Designing a minibinder for a GIY-YIG domain-containing protein

The target was a GIY-YIG domain-containing protein, and the sequence used may represent just one domain of it.

Target sequence: MEYKIYMIKNKINNKIYIGITSMTIQHRFSGHKRKARFKPTTNLHQSIKKYGEDNFSIEELYNFYSEDKKYAYMVEQIFIDMYNSVENGYNMEVGYGWNIVDRRGKNNPMYGKISGNAKKVCIDEVEYSSVTAAGKILNINRNTVAKRCLSSKHPNYVYC

The starting design, an 88-residue minibinder: MSLLERIEAIVAEILAEGPRTLRRFARLYLAEAREIAREEGDPDGDDSPYVRELLDELERRLRPALAVYRELEAAFRRRGLPPGRRRR

This is the structural model for those sequences.
């Protein structure tokens, strides 16, 4: 699908907002104006309400085709960085919840903090060196494997 | 080159030339790849489909994003305006 990177600019103070859309930029702009009128919870929407929507403009900065949504959001972040629209505009900092990398292992809050003696697990009579190893080979979340080993509803999952 | 060496090379390129957010993402990919290799006792990562997937994501996502950044930086330096449409 086609993505467009756009800039909304406050003509009064020159502060900006960078966004991405697969719709037309005018459709996206109308959505921002509506939210500013009825539910202004973001920096951008509060500013539109404060200064008046007629003092804002929108323009397309870039367009590209991709079937990879995560890549598309990376391109948006490049523009946010280049225009410094977090510090000098209305964009919000990307938080810990932005998932670019699979977080089933290392980024789990318990990962590495509970790491201790590996405990063998047997699943359908196949032995694995640990819950983590079983999860990786079977493509099952390791916490799910551990939970099943403790559940009477999964007798084929056991610590061995 | 091993899978980990290939990952390290791409990450080094991004750390040298990339914007702040892309550098942060590259560090996360490298840290994850190294941890998986350590956990599996596979120091090169060559036998790990998980390390291979991380390399594939770096090549499919982060390297093309770095290319977009380079295009923007060159255009911005010349004009102070956004670059033209990227072609594939």
């Amino acid at each position: 699908m086609e993505y467009k990177i756009y800039m909304i600019k406050n003509k009064i103070n020159n502060k900006i907002y960078i966004g991405i859309t697969s719709m037309t930029i005018q459709h996206r702009f109308s959505g921002h104006k509506r939210k500013a009128r009825f539910k202004p919870t973001t920096n951008l929407h509060q500013s539109i309400k404060k200064y008046g929507e007629d003092n804002f403009s929108i323009e397309e900065l870039y367009n590209f085709y991709s079937e990879d949504k995560k890549y598309a959001y990376m391109v948006e972040q490049i523009f946010i960085d280049m225009y410094n629209s977090v510090e000098n505009g209305y964009n919000m900092e990307v938080g810990y919840g932005w998932n670019i990398v699979d977080r089933r292992g290392k980024n789990n809050p318990m990962y590495g903090k509970i790491s201790g003696n590996a405990k063998k697990v047997c699943i359908d009579e196949v032995e694995y060196s640990s819950v983590t190893a079983a999860g990786k080979i079977l493509n099952i979340n390791r916490n799910t494997v551990a939970k099943r080993c403790l559940s009477s509803k999964h007798p084929n999952y056991v610590y061995c | 080159m091993s899978l980990l060496e290939r990952i390290e090379a791409i990450v080094a390129e991004i750390l040298a030339e990339g914007p702040r957010t892309l550098r942060r993402f590259a560090r996360l990919y490298l840290a994850e790849a190294r941890e998986i290799a350590r956990e599996e006792g596979d120091p090169d990562g060559d036998d790990s489909p998980y390390v291979r997937e991380l390399l594939d994501e770096l090549e499919r996502r982060l390297r093309p994003a770095l290319a977009v950044y380079r295009e923007l930086e060159a255009a911005f330096r010349r004009r102070g305006l956004p670059p033209g449409r990227r072609r594939r």

The site centred on a helical stretch of the target bearing Y71, M74, I78, F79 and M82. Nearby W98, I100 and V101 extended this largely hydrophobic surface, while D68 and D81 supplied negative charge. The binder met it mainly with its second and third helices. Everything said here about structure or binding rests on computed predictions, with nothing measured. Each candidate was built from, and compared with, the best design up to that point, called the working design.

1. The first candidate carried A31Q in helix 2, and predicted affinity was essentially unchanged. Neither alanine nor glutamine made lasting contact with the target. The binder shifted and its E32 formed a salt bridge with target R104, to no evident benefit. The starting sequence remained the working design.

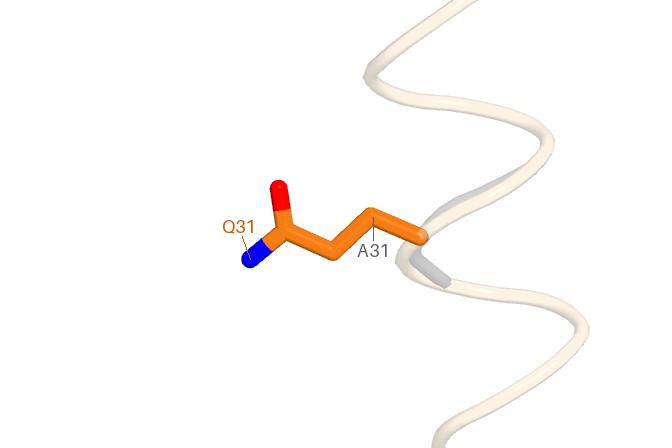
A31Q is shown with the old side chain in gray and the new in orange; target residues, blue in close-ups, are too distant to appear here. The close-ups each come from a single predicted structure, whose polar contacts are dashed; the text counts only contacts that most of the models share.

2. L22K and E39P in helix 2, with E71R in helix 3, produced a large predicted loss. Binder L22 had grazed target D81, binder E71 had grazed target Y62, and binder E39 had no regular partner. The new complex could not be modelled reliably. A charge near hydrophobic surface or a proline within a helix might have done the harm, but the effects could not be separated, and all three substitutions were dropped.

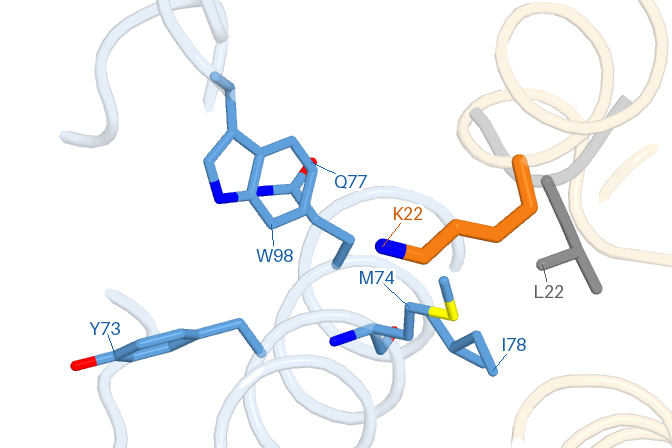
L22K is overlaid on the earlier pose, near target Y73, M74, Q77, I78 and W98.

3. L72Y in helix 3 had a neutral predicted effect. Leucine had rested against target F79; tyrosine kept that contact, reached target M82 and Y83, and hydrogen-bonded to the latter. Meanwhile, binder F76 lost target M82, and binder R61 came near the similarly charged target R103. These changes may have cancelled out, and leucine stayed.

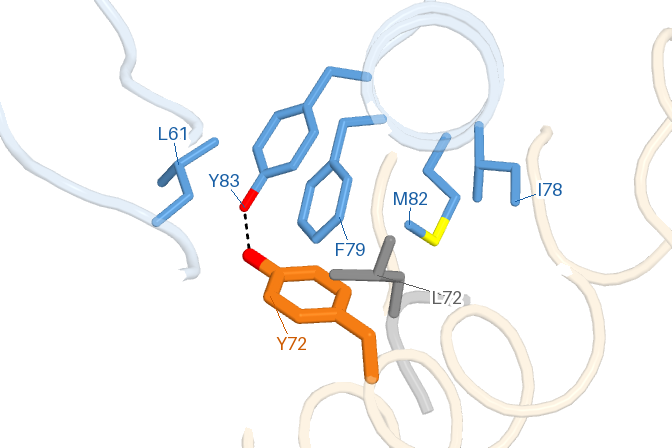
L72Y is shown beside target I78, F79, M82 and Y83.

4. With R61Y in helix 3, predicted affinity decreased sharply. Arginine had formed a salt bridge with target D68 and lain along target K70, Y71 and M74. Tyrosine made a hydrogen bond in place of the salt bridge and touched target W98 instead of M74. Binder F25 also lost target I100, although new contacts appeared elsewhere. This suggested that a long, positive side chain suited the spot, pairing with the acid while covering its hydrophobic neighbours. Arginine was retained.

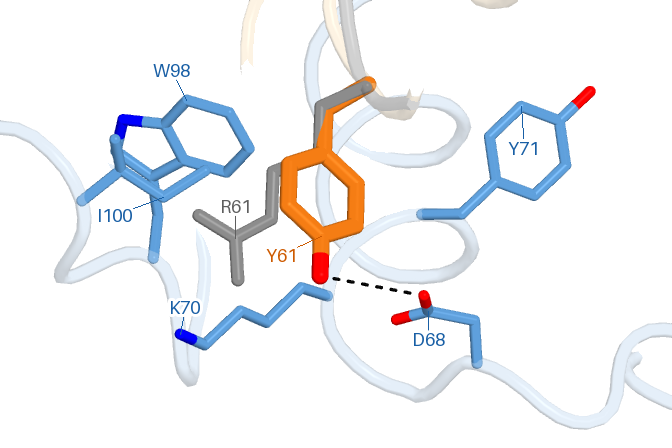
R61Y is shown among target D68, K70, Y71, W98 and I100.

5. L28E in helix 2 made no appreciable difference to predicted affinity. Leucine had only brushed target V101, and glutamate only brushed target I100. In this pose the position was probably exposed enough to tolerate a charge. The substitution was not kept.

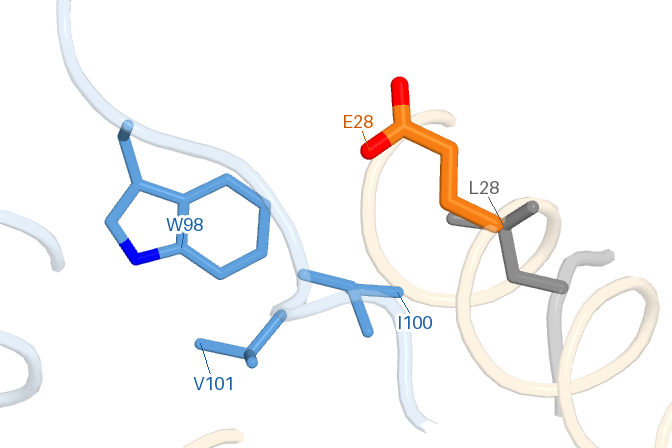
L28E appears with target W98, I100 and V101.

6. For T21H in helix 2, combined with Y50R and R61Y in helix 3, the predicted effect was strongly negative. Binder T21 had hydrogen-bonded to target D81, binder R61 had paired with target D68, and binder Y50 had no consistent contact. No dependable placement emerged for this candidate. R61Y had already caused a large predicted loss alone, so the result said little about the other two substitutions. None was adopted.

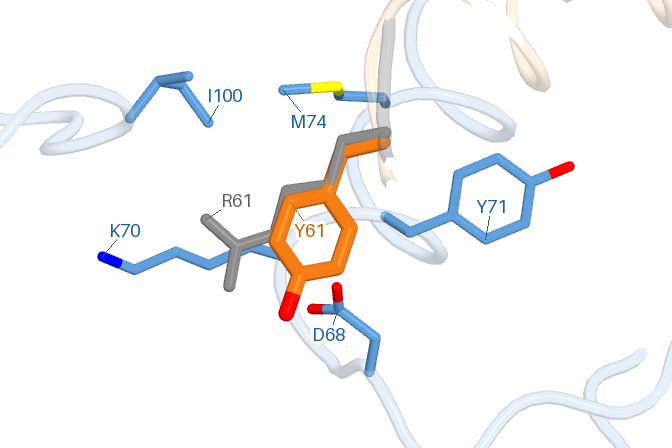
R61Y is overlaid on the earlier pose, beside target D68, K70, Y71, M74 and I100.

7. L62F in helix 3 brought a predicted gain. Leucine had contacted target M74, and phenylalanine reached both M74 and W98. An aromatic ring sits well against methionine and tryptophan, so it may have filled this hydrophobic patch better. The accompanying shift could also have helped: binder T21 gained a hydrogen bond to target Q77, binder E32 a salt bridge to target R104, and binder A65 a contact with target I78, although binder F25 left target M74. This candidate became the working design.

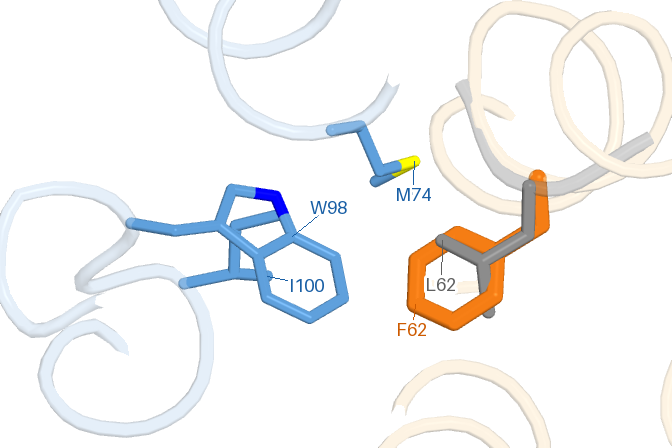
L62F is shown with target M74, W98 and I100.

8. I10V in helix 1, T21V in helix 2 and E71D in helix 3 together gave a large predicted loss. Binder position 10 stayed off the interface. Threonine 21 had hydrogen-bonded to target Q77 and D81, whereas valine, lacking a hydroxyl, simply leaned on target Q77 and Y96. The shorter aspartate at binder position 71 lost a faint contact with target Y62. Elsewhere, binder R20 lost a salt bridge to target E87, and binder L28 left target V101. No single substitution could be blamed, and the candidate was set aside.

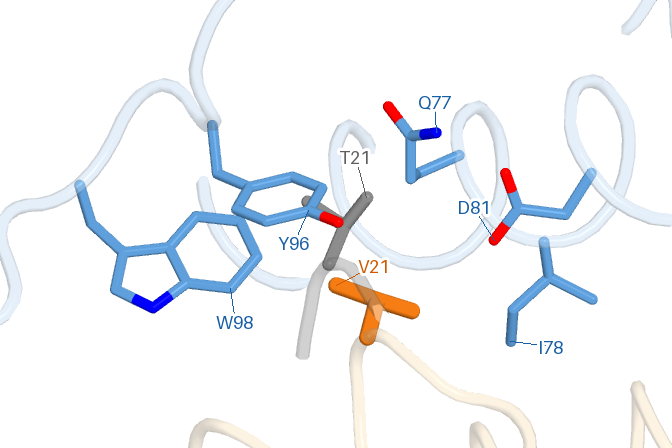
T21V is shown near target Q77, I78, D81, Y96 and W98.

9. When I10V and T21V were combined with R63P in helix 3, predicted affinity increased. Binder positions 10 and 63 had no persistent target contact before or after. Valine 21 again gave up threonine's hydrogen bonds, but now nestled against target Q77, I78 and D81. Binder F25 picked up target M74 and Q77, and binder L28 reached target G97, while binder P19 withdrew from target I78 and D81. Since this candidate and the previous one shared both valines, the difference lay in adding P63, keeping E71, or both. Proline may have altered helix 3 and reseated the binder, though the contacts did not establish that. All three substitutions joined L62F in the working design.

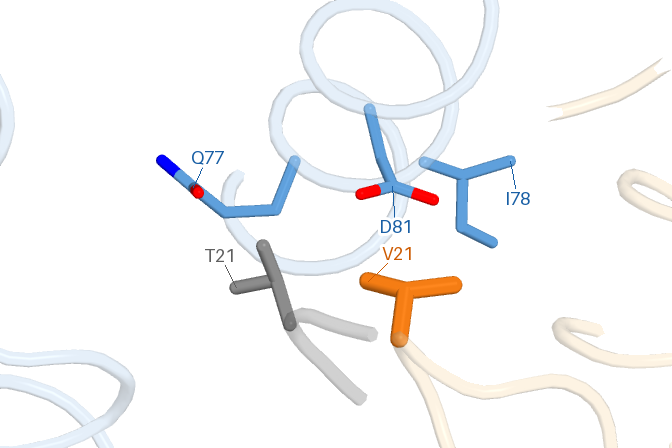
T21V is shown with target Q77, I78 and D81.

10. Predicted affinity held steady after E53A in helix 3. Glutamate had formed a salt bridge with target R103, and alanine made no lasting contact. The pair apparently contributed little, perhaps because binder E57 also engaged that arginine in the working design. The substitution was not carried forward.

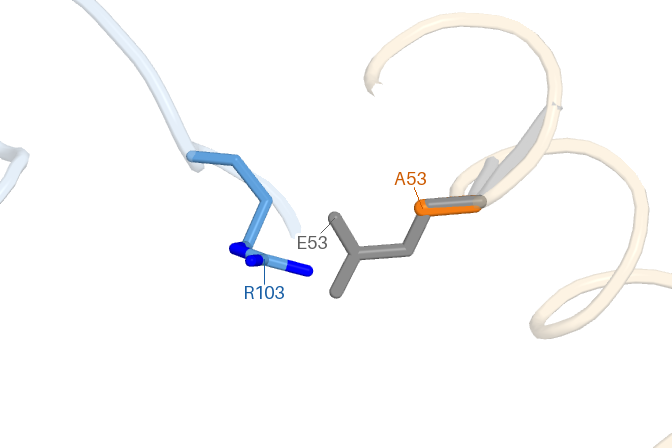
E53A is shown beside target R103.

11. R61K in helix 3 had a negative predicted effect. Lysine preserved the salt bridge to target D68 and the contact with target Y71, but lost target M74. As the binder moved, its F25 traded target I100 for W98, and its Y29 left target V101. Positive charge alone therefore seemed insufficient. Both lysine and tyrosine had lost the methionine contact, suggesting that arginine's reach and shape mattered too. The working design kept R61.

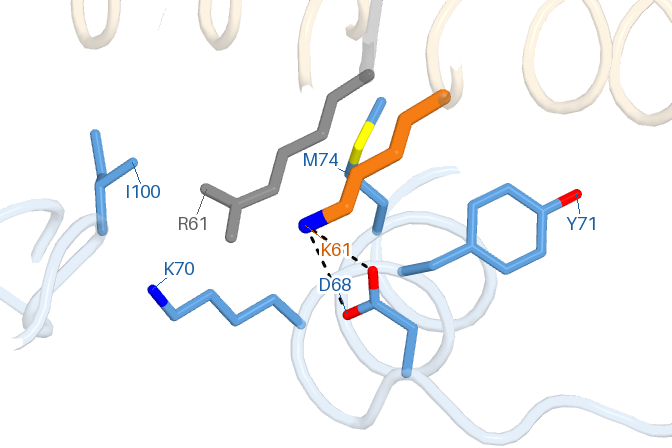
R61K appears among target D68, K70, Y71, M74 and I100.

12. E40R in helix 2, E73D in helix 3 and R85F in the tail left predicted affinity about where it was. Binder position 40 exchanged a glancing contact with target S115 for one with Y111, and binder position 73 still skimmed target M82. At binder position 85, arginine had touched target N84, while phenylalanine touched target D81. These looked like peripheral changes, and none was retained.

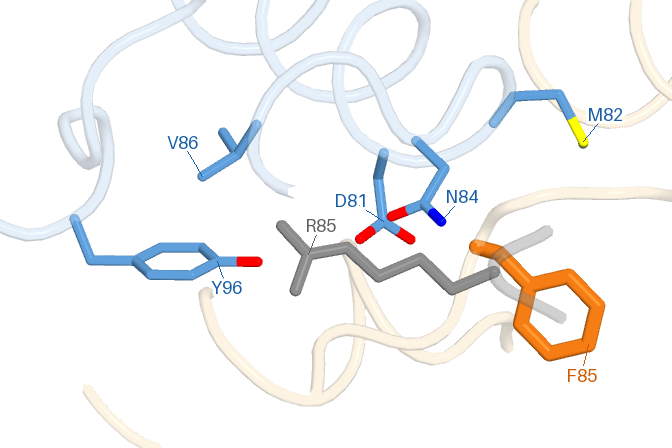
R85F is shown near target D81, M82, N84, V86 and Y96.

13. Y50F in helix 3 yielded neither a predicted gain nor a loss. Tyrosine had made marginal contact with target N108, and phenylalanine did the same with target R103. The hydroxyl appeared to matter little, and the working design stood.

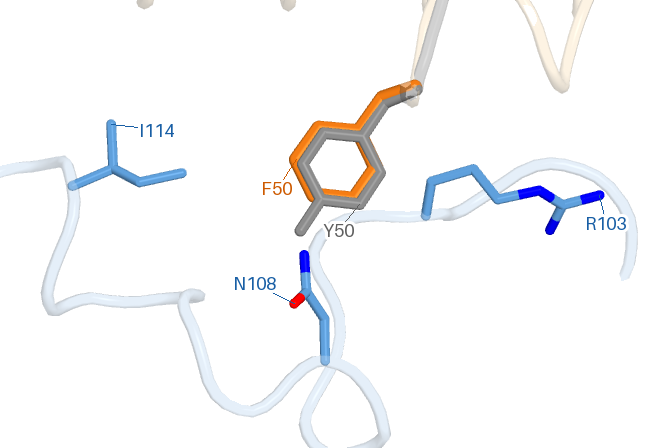
Y50F is shown with target R103, N108 and I114.

14. The predicted effect of E39I in helix 2 was negligible. Glutamate had just reached target Y111, while isoleucine found no stable partner for its hydrophobic side chain. The salt bridge from binder E53 to target R103 disappeared, again suggesting that it was dispensable. E39I was not taken up.

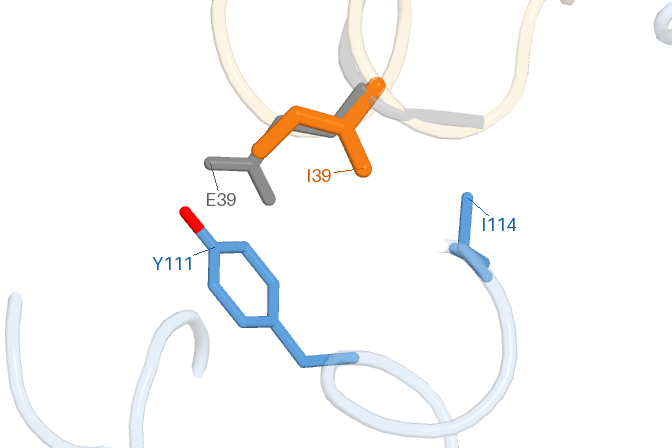
E39I appears near target Y111 and I114.

15. L22F and E40A in helix 2, with R85M in the tail, decreased predicted affinity greatly. Binder L22 had sat against target I78, a contact that phenylalanine did not maintain. Alanine 40 lost a light touch on target S115, and methionine 85 met target M82 instead of N84. Binder F25 gained target W98 but lost M74 and I100, and binder R24 came away from target Y96. The bulkier ring at position 22 may have displaced helix 2, although it was never tested alone. The candidate was discarded.

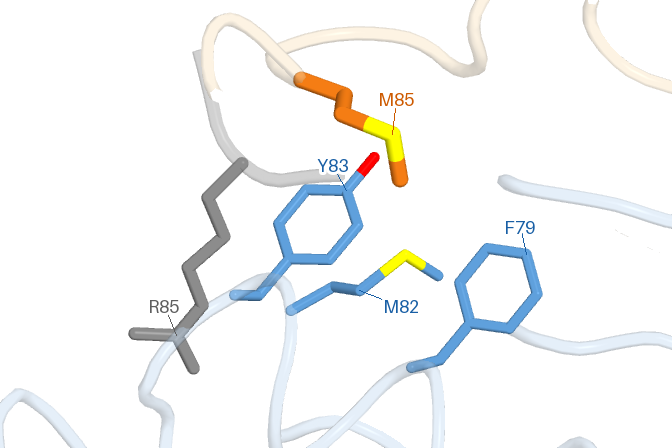
R85M is shown beside target F79, M82 and Y83.

16. D47H, in the loop between helices 2 and 3, left predicted affinity much the same. Aspartate had hydrogen-bonded to target T132, and histidine had no regular contact. Binder E53 and E57 both lost their salt bridges to target R103 as well. Such polar links may be worth little where water competes for them. The working design did not change.

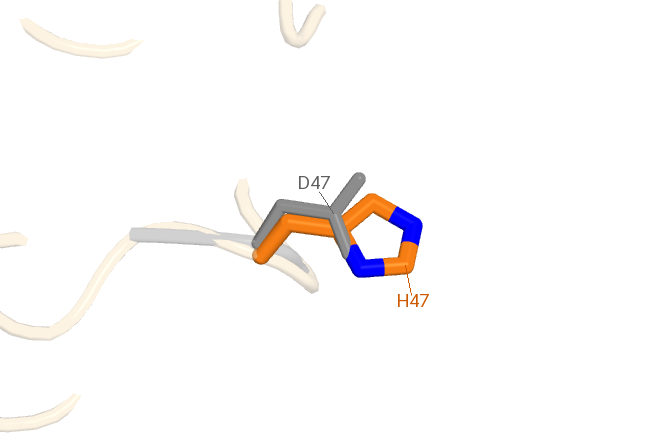
D47H is shown with no target residue near enough to draw.

17. L22K and E32L in helix 2, together with Y69E in helix 3, led to a large predicted loss. Binder L22 and Y69 had both contacted target I78, with the tyrosine also covering target M82. Binder E32 had lain against target V101 and R103, hydrogen-bonding to the latter's backbone. The new pose was too uncertain to interpret. Placing two charges against hydrophobic surface was a plausible cause, but the individual effects remained unknown, and none of the substitutions was kept.

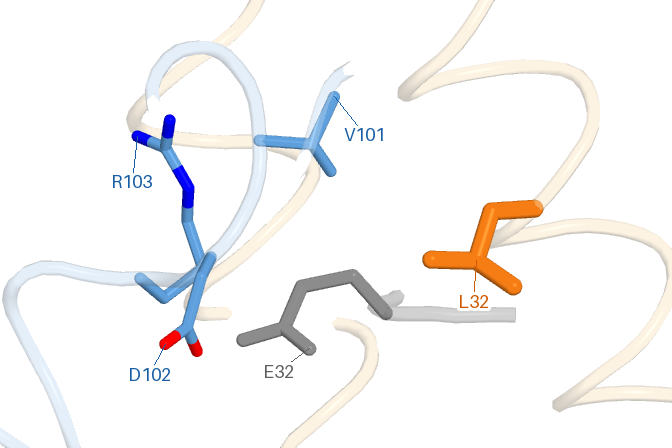
E32L is overlaid on the earlier pose, near target V101, D102 and R103.

The best design overall was candidate 9, which carried I10V, T21V, L62F and R63P. It showed a large predicted gain over the start, and its interface was modelled with confidence.

Final sequence: MSLLERIEAVVAEILAEGPRVLRRFARLYLAEAREIAREEGDPDGDDSPYVRELLDELERRFPPALAVYRELEAAFRRRGLPPGRRRR

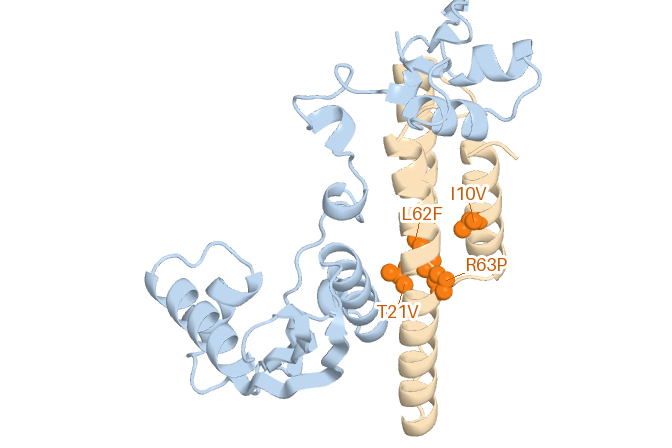
The whole final complex is shown with the target in pale blue, the binder in pale orange and the side chains that differ from the start as orange spheres.

The predictions favored a binder that covered the target's hydrophobic helix and the adjoining loop. On binder helix 2, that meant aliphatic V21 and L22 against target I78, aromatic F25 spanning target M74, Y96 and I100, and Y29 against target V101. On binder helix 3, it meant aromatic F62 against target M74, with Y69, L72 and F76 covering target I78, F79, M82 and Y83. Single substitutions gave the clearest support for phenylalanine at binder position 62 and for arginine at 61, which joined a salt bridge to target D68 with contact along Y71 and M74. Binder V10, V21 and P63 were favored only as a group, with E71 in place.

The predictions argued against tyrosine or even lysine at binder position 61. More tentatively, since the evidence came from combined substitutions, they disfavored charge or extra bulk at 22 and charge at 69. Changes at outlying binder positions such as 31, 47, 50 and 53 made little predicted difference, even when a salt bridge or hydrogen bond was lost.